Student: A phenylalanine just past the end of a helix marks this site on a thioredoxin-like fold domain-containing protein from Paenibacillus.

The target sequence is MSNDFLIDRTDKRVNIEYGSTGTIVFFMSKTCEKCDFTIISQYSKILYFKTYIFLDADEQFVNDIQQQFPSFQIQKSNLTVLNKELNVEAVPMVYALNKVGQIVGAGIFNTYDSLLRKISPLVEVFGTGRLSHESIS

The starting minibinder, 79 residues long, is MYIVQGVELSDDEMEILYIMLLSFGFIIPNGKGIDKYMENPENKEKNKKKLIEALKEIRKGPLKPRARKLVERILKELQ

How do they meet?

Tutor: The binder's first helix lays Ile19, Met20, Ser23 and Phe24 against a target patch that includes Pro121, Val125 and that phenylalanine, Phe126. Binder Lys64 pairs backbones with Val125, and binder Arg66 forms a salt bridge with target Glu124. Every structure and effect on binding here is a computational prediction, not a measurement.

Student: Would mutating Ser23 to Arg and Gly25 to Lys strengthen the binder's grip?

Tutor: No, the predicted grip is far weaker. Binder Ser23 nestles against target Val125 and Phe126 and hydrogen-bonds to the Pro121 backbone, while binder Gly25 grazes target Val100. Long, charged replacements may not fit, though the variant cannot be placed reliably.

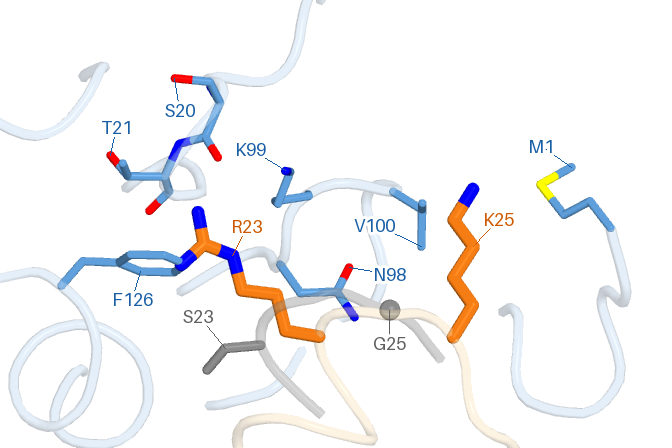
Ser23 to Arg and Gly25 to Lys are overlaid on the earlier pose near target Lys99, Val100 and Phe126, with old side chains gray, new ones orange and target residues blue. The close-ups each come from a single predicted structure, whose polar contacts are dashed; a bond that most other predictions lack is treated as absent in the text.

Student: What's the likely effect of Phe24 to His with Ile27 to Glu?

Tutor: Likely a large loss in binding. Binder Phe24 rests on target Lys99 and Phe126, and binder Ile27 on target Phe5. The new contacts are uncertain, but polar replacements plausibly cover those surfaces less well.

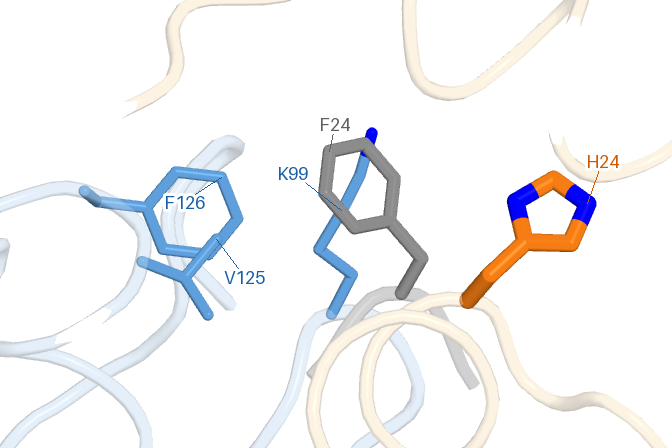
Phe24 to His is overlaid on the earlier pose beside target Lys99, Val125 and Phe126.

Student: Does Ile19 to Ala with Ser23 to Glu weaken or strengthen the association?

Tutor: It is predicted to weaken it greatly, leaving no dependable pose. Alanine probably gives up Ile19's packing on target Pro121, Glu124 and Val125, while glutamate would bring charge into a largely nonpolar spot.

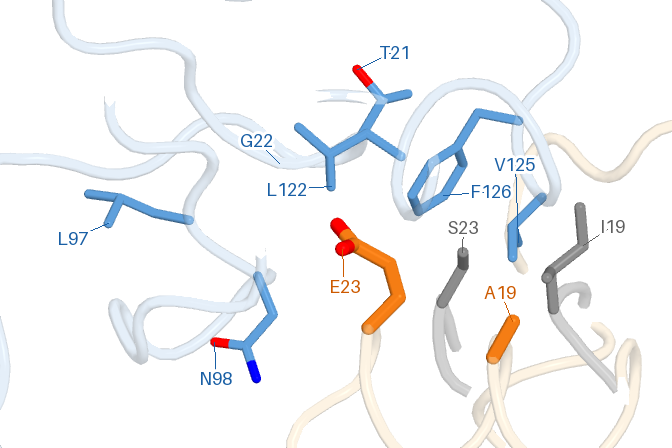
Ser23 to Glu and Ile19 to Ala appear with target Asn98, Val125 and Phe126.

Student: Do Gly31 to Ile and Lys64 to Asn damage the interface?

Tutor: Yes, binding likely suffers. Binder Gly31 has no lasting contact, whereas Lys64 leans on target Val125. Shorter asparagine might lose that packing, but the variant's position is too uncertain to tell.

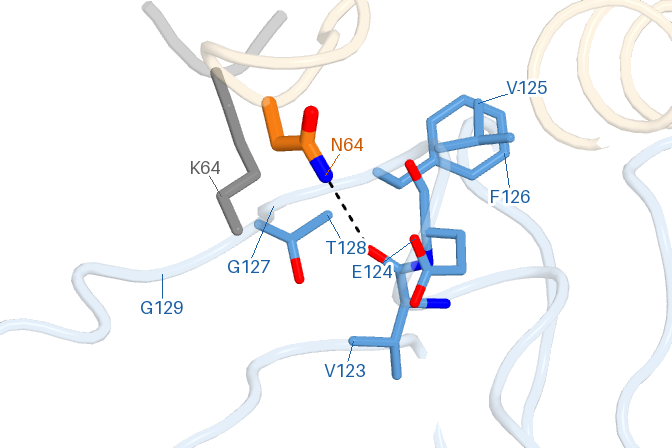
Lys64 to Asn is shown beside target Glu124, Val125 and Gly127.

Student: After Ile19 to Met and Ser23 to Phe, does the binder attach better?

Tutor: No, it is expected to attach less well, so the start remains the incumbent. Both original residues touch target Val125, and a ring replacing serine may crowd that area. No trustworthy pose emerges to confirm this.

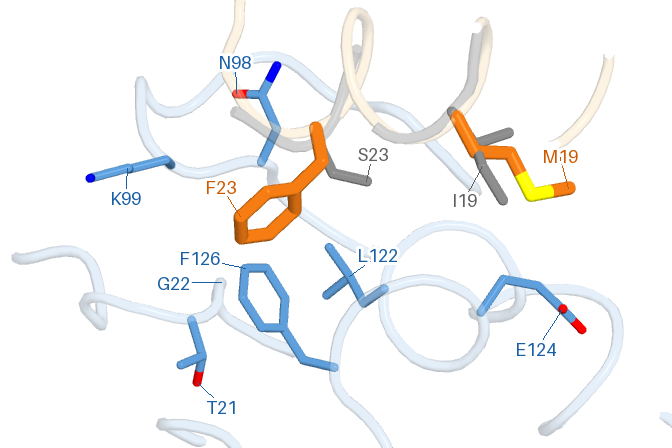
Ser23 to Phe and Ile19 to Met appear with target Leu122, Glu124 and Phe126.

Student: Would Ile16 to Leu with Ser23 to Ala strengthen the grip?

Tutor: Yes, predicted binding is far stronger, and this becomes the incumbent. Binder Ala23 gives up serine's hydrogen bond to target Pro121 but keeps the backbone bond with Lys99 and the packing on Val125 and Phe126. A methyl group may suit those nonpolar neighbours better than a hydroxyl. Binder Leu16 also begins to brush target Glu124, so neither mutation earns sole credit.

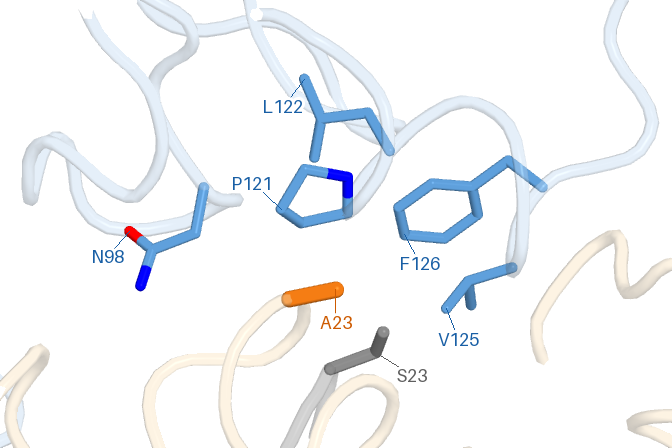
Ser23 to Ala is shown among target Pro121, Val125 and Phe126.

Student: What's the likely effect of Ile28 to Asp with Lys50 to Ile?

Tutor: Likely a gain in binding, and both carry forward. The binder shifts: position 28 trades packing on target Ile7 for a faint touch on Gln102, and position 50 leaves target Leu6. Those contacts don't explain the gain.

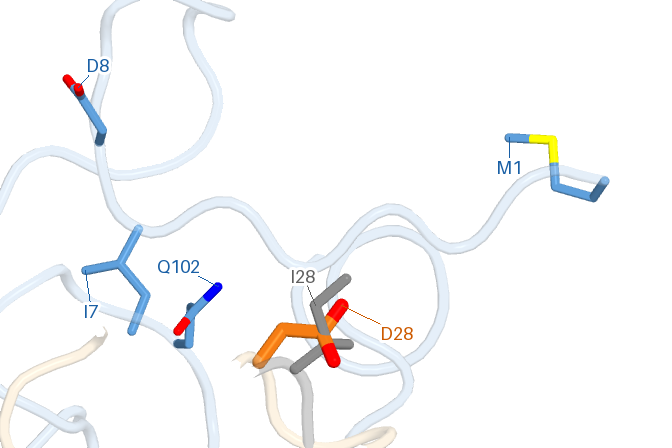
Ile28 to Asp appears with target Ile7 and Gln102.

Student: Does Ile19 to Met with Ala23 to Leu weaken or strengthen the association?

Tutor: Neither, by prediction, so the incumbent stays. Binder Leu23 reaches further, adding target Val104, Pro121 and Leu122, while binder Met19 exchanges Val125 for Glu124. There seems to be room for leucine, but the added contact brings no net benefit in this step.

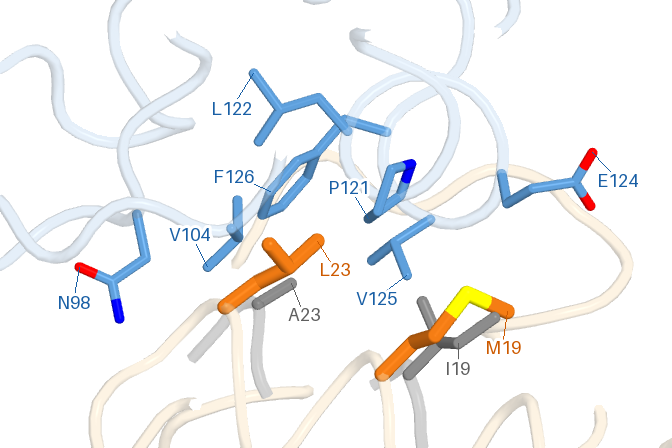
Ala23 to Leu and Ile19 to Met are shown near target Val104, Pro121 and Glu124.

Student: Do Gly25 to His and Pro62 to Tyr damage the interface?

Tutor: Yes, binding likely suffers badly. Binder His25 hydrogen-bonds to target Gln102, and Tyr62 reaches target Gly127 through Gly129. However, proline's packing on target Thr21 and Phe126 disappears, as do contacts from binder Ala23 and Phe24 to target Lys99. The new hydrogen bonds may be poor compensation.

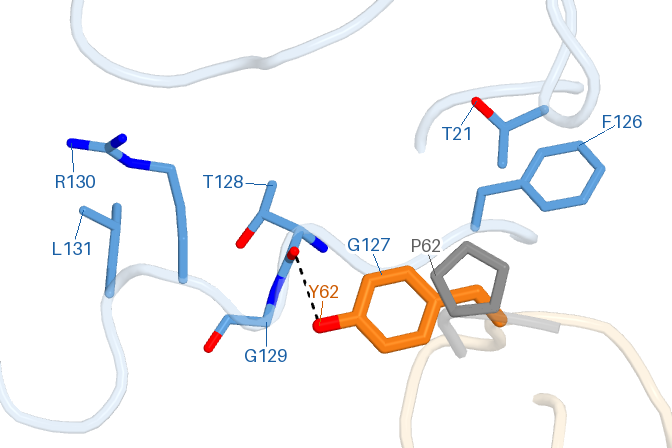
Pro62 to Tyr appears beside target Thr21, Phe126, Gly127 and Gly129.

Student: After Phe24 to Trp and Gly25 to Asp, does the binder attach better?

Tutor: No, modelled attachment is much poorer. Binder Trp24 keeps target Phe126 but swaps Lys99 for Val125, and Asp25 puts a charge against target Val100. Binder Ala23 loses its hold on Lys99 and Val125, suggesting that the pair unsettles the end of the helix.

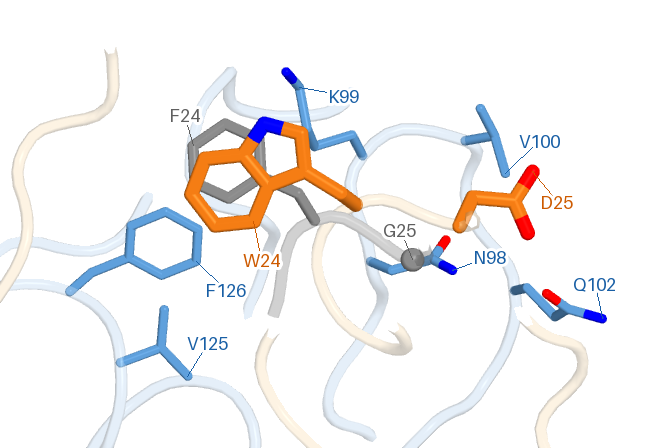
Phe24 to Trp and Gly25 to Asp are shown with target Lys99, Val100 and Phe126.

Student: Would Ile19 to Asn with Pro29 to Glu strengthen the grip?

Tutor: No, predicted binding stays roughly where it is, and neither is kept. Binder Asn19 retains target Pro121 and replaces packing on Val125 with a hydrogen bond to Glu124, perhaps an even trade. Binder position 29 leaves target Gln102 and only skims Ile103 and Val104.

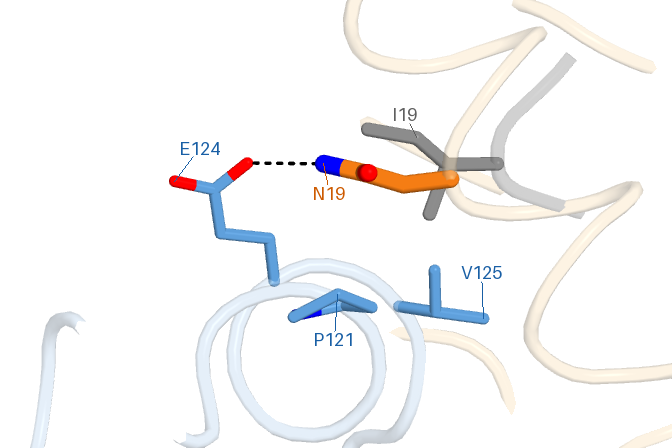
Ile19 to Asn appears beside target Pro121, Glu124 and Val125.

Student: What's the likely effect of Ala23 to Phe with Lys64 to Tyr?

Tutor: Likely a large loss in binding. Binder Phe23 meets target Asn98, Val104, Pro121 and Leu122 but abandons Val125 and Phe126, so the ring may be too bulky for alanine's place. Binder Tyr64 keeps its backbone bond, adds contact with Phe126, and could share the blame.

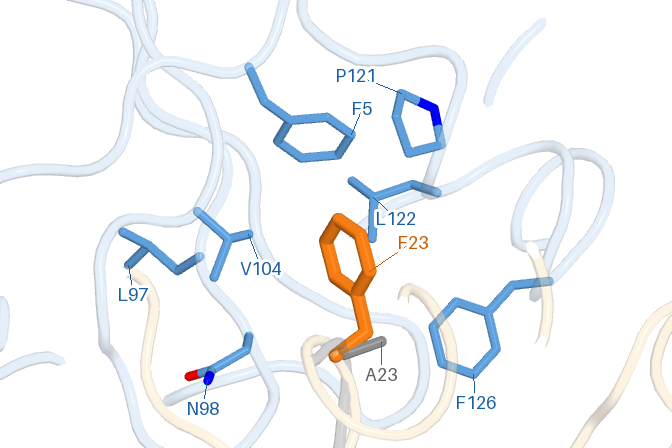
Ala23 to Phe is shown near target Val104, Pro121 and Leu122, with the old binder overlaid on the new pose.

Student: Does Leu63 to Ile with Ala67 to Glu weaken or strengthen the association?

Tutor: It weakens it sharply in the prediction. Binder position 63 grazes target Val125 either way, but Glu67 now presses on that valine, and binder Lys64 switches its hydrogen bond from Val125 to Glu124. A carboxylate beside a nonpolar residue and near another acid is plausibly costly.

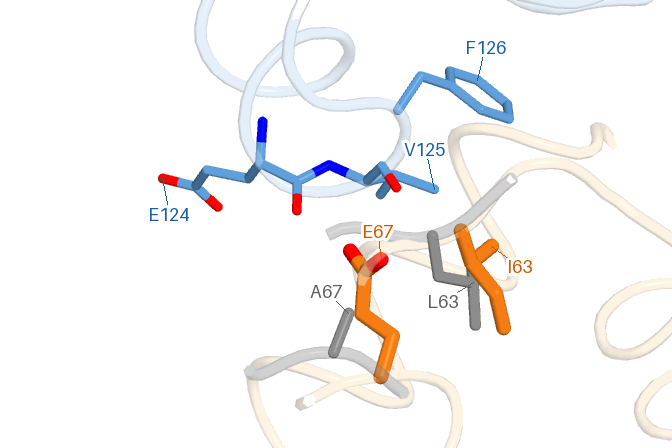
Ala67 to Glu and Leu63 to Ile appear with target Glu124, Val125 and Phe126.

Student: Can you tell me whether Ala23 to Gln with Phe24 to Tyr damages the interface?

Tutor: Yes, binding likely suffers greatly. Binder Gln23 adds a hydrogen bond to the target's Pro121 backbone, and Tyr24 still lies on target Lys99 and Phe126, so the contacts offer no clear cause. Taking polar groups out of water is one possible cost.

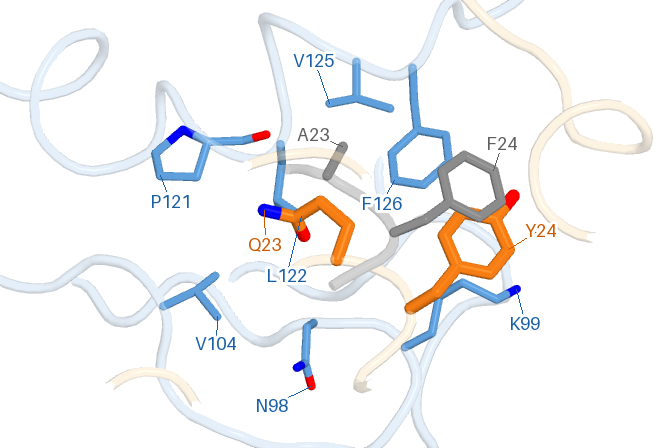
Ala23 to Gln and Phe24 to Tyr are shown among target Lys99, Pro121 and Phe126.

Student: After Ile19 to Tyr and Asp28 to Ile, does the binder attach better?

Tutor: Yes, it is predicted to attach better and becomes the incumbent. Binder Tyr19 spreads over target Ser120, Pro121 and Glu124, where isoleucine meets Pro121 and Val125. Its broad ring may suit this partly polar surface, though the step doesn't isolate it. Binder position 28, isoleucine again, still just brushes target Gln102. Ala23 loses its backbone bond to target Lys99, which therefore seems dispensable.

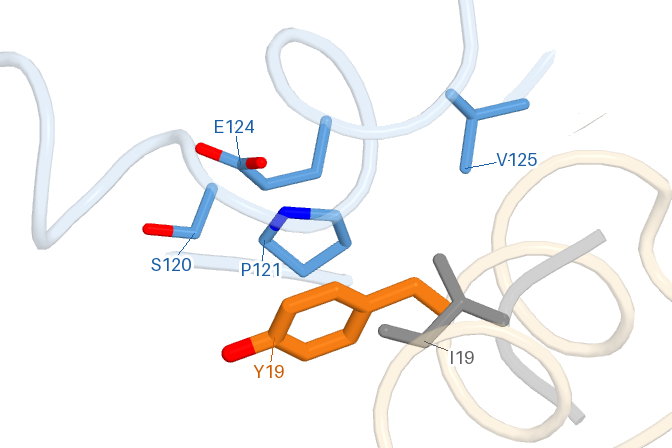
Ile19 to Tyr appears against target Ser120, Pro121 and Glu124.

Student: Would Met20 to Phe with Lys64 to Met strengthen the grip?

Tutor: No, the computed grip weakens. Binder position 20 stays on target Val125, but Met64 lacks lysine's hydrogen bond to the target's Val123 backbone. The binder also moves, costing Pro62 its contacts with target Thr21 and Gly127. Lysine may help anchor this loop.

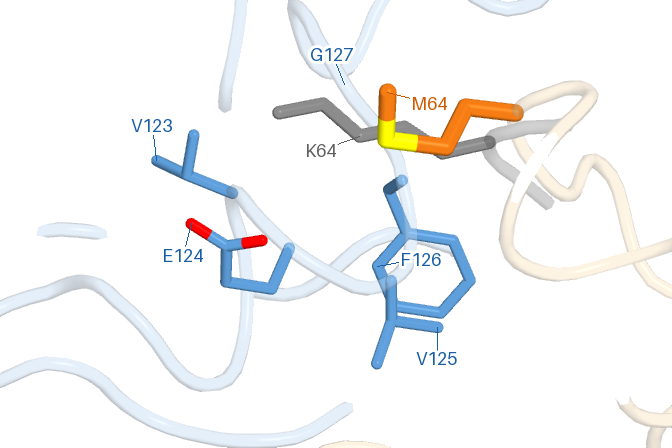
Lys64 to Met is shown beside target Val123, Glu124 and Val125.

Student: What's the likely effect of Gly25 to Asn with Ile27 to Lys?

Tutor: Likely no real change, so the incumbent stands. Both original residues touch the target only lightly. In a shifted pose, binder Asn25 hydrogen-bonds to target Asn98, and Lys27 lies on target Phe5 and Leu6. These additions may merely offset the cost of rearranging the loop.

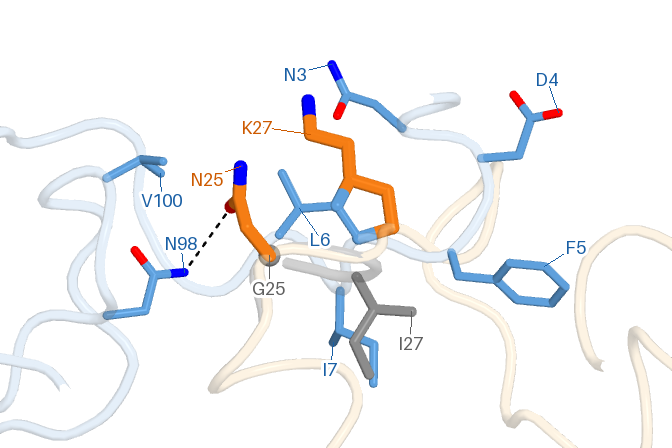
Gly25 to Asn and Ile27 to Lys appear near target Phe5, Leu6 and Asn98, with the old binder overlaid on the new pose.

Student: Does Leu16 to Tyr with Pro29 to Arg weaken or strengthen the association?

Tutor: It is expected to weaken it severely. Binder Tyr16 adds a hydrogen bond to the target's Glu124 backbone, while position 29 moves from target Val104 to Asp4 and Phe5. The binder shifts, losing Arg66's salt bridge and Tyr19's contact with target Ser120, which probably outweighs the additions.

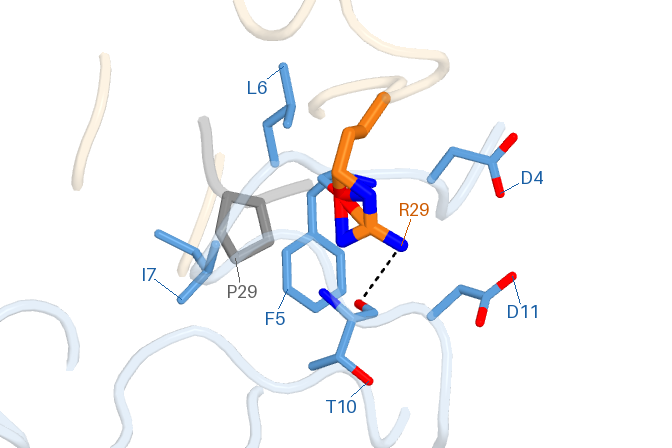
Pro29 to Arg is shown near target Asp4 and Phe5, with the old binder overlaid on the new pose.

Student: Do Ala23 to Met and Gly25 to Ala damage the interface?

Tutor: Yes, binding likely suffers. Binder Met23 gains target Pro121 and Leu122 but leaves Val125, while Ala25 makes only glancing contact. The pose changes, and target Phe126 meets binder Ile58 and Leu63 instead of Phe24. The extra bulk may disturb that pairing of rings.

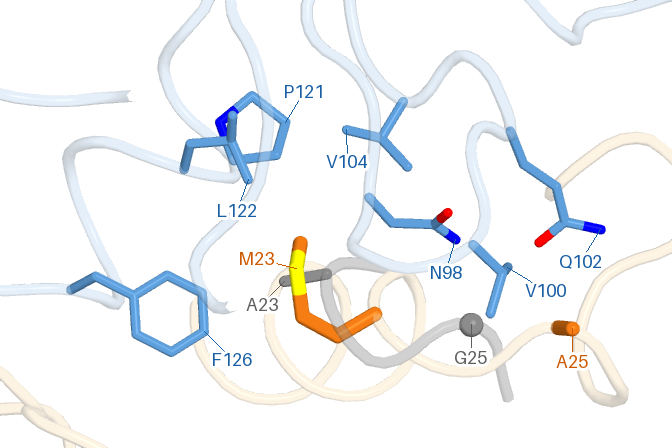
Ala23 to Met and Gly25 to Ala appear with target Val100, Pro121 and Phe126.

Student: Which design comes out best overall?

Tutor: The incumbent carrying Ile16 to Leu, Ile19 to Tyr, Ser23 to Ala and Lys50 to Ile. It is predicted to bind far better than the start, with a confidently modelled interface.

Its sequence is MYIVQGVELSDDEMELLYYMLLAFGFIIPNGKGIDKYMENPENKEKNKKILIEALKEIRKGPLKPRARKLVERILKELQ

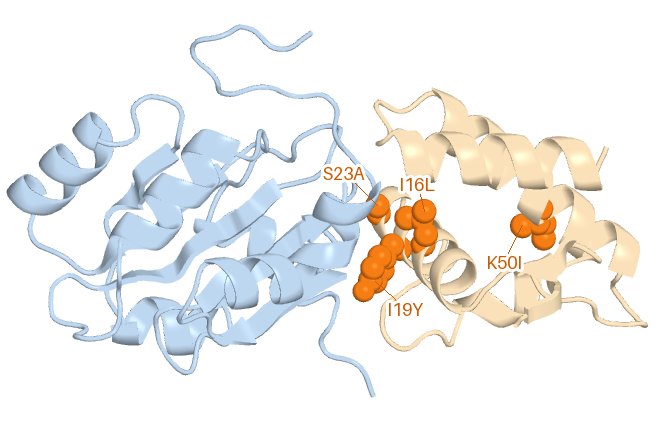
The whole final complex shows the target in pale blue and the binder in pale orange, with side chains that differ from the start as orange spheres.

Student: So what does this target want from a binder?

Tutor: The predictions favor nonpolar cover for target Val125 and Phe126, supplied by binder Met20, Ala23, Phe24 and Pro62. Around that core, they favor binder Tyr19 across target Pro121, Leu22 and Pro29 on target Val104, Lys64 bonding to the target backbone, and Leu16 and Arg66 meeting target Glu124.

Because the mutations come in pairs, preferences at single positions are inferences. Binder position 23 seems best small and nonpolar: leucine is tolerated, while arginine, glutamate, glutamine, methionine and phenylalanine appear only in poorer variants. Position 19 is more forgiving, and position 25 fares best as glycine or asparagine. The predictions argue against replacing Phe24 with other aromatics, giving up Lys64, putting an acid at position 67, or gaining contacts at the rim at the expense of those on target Glu124, Val125 and Phe126.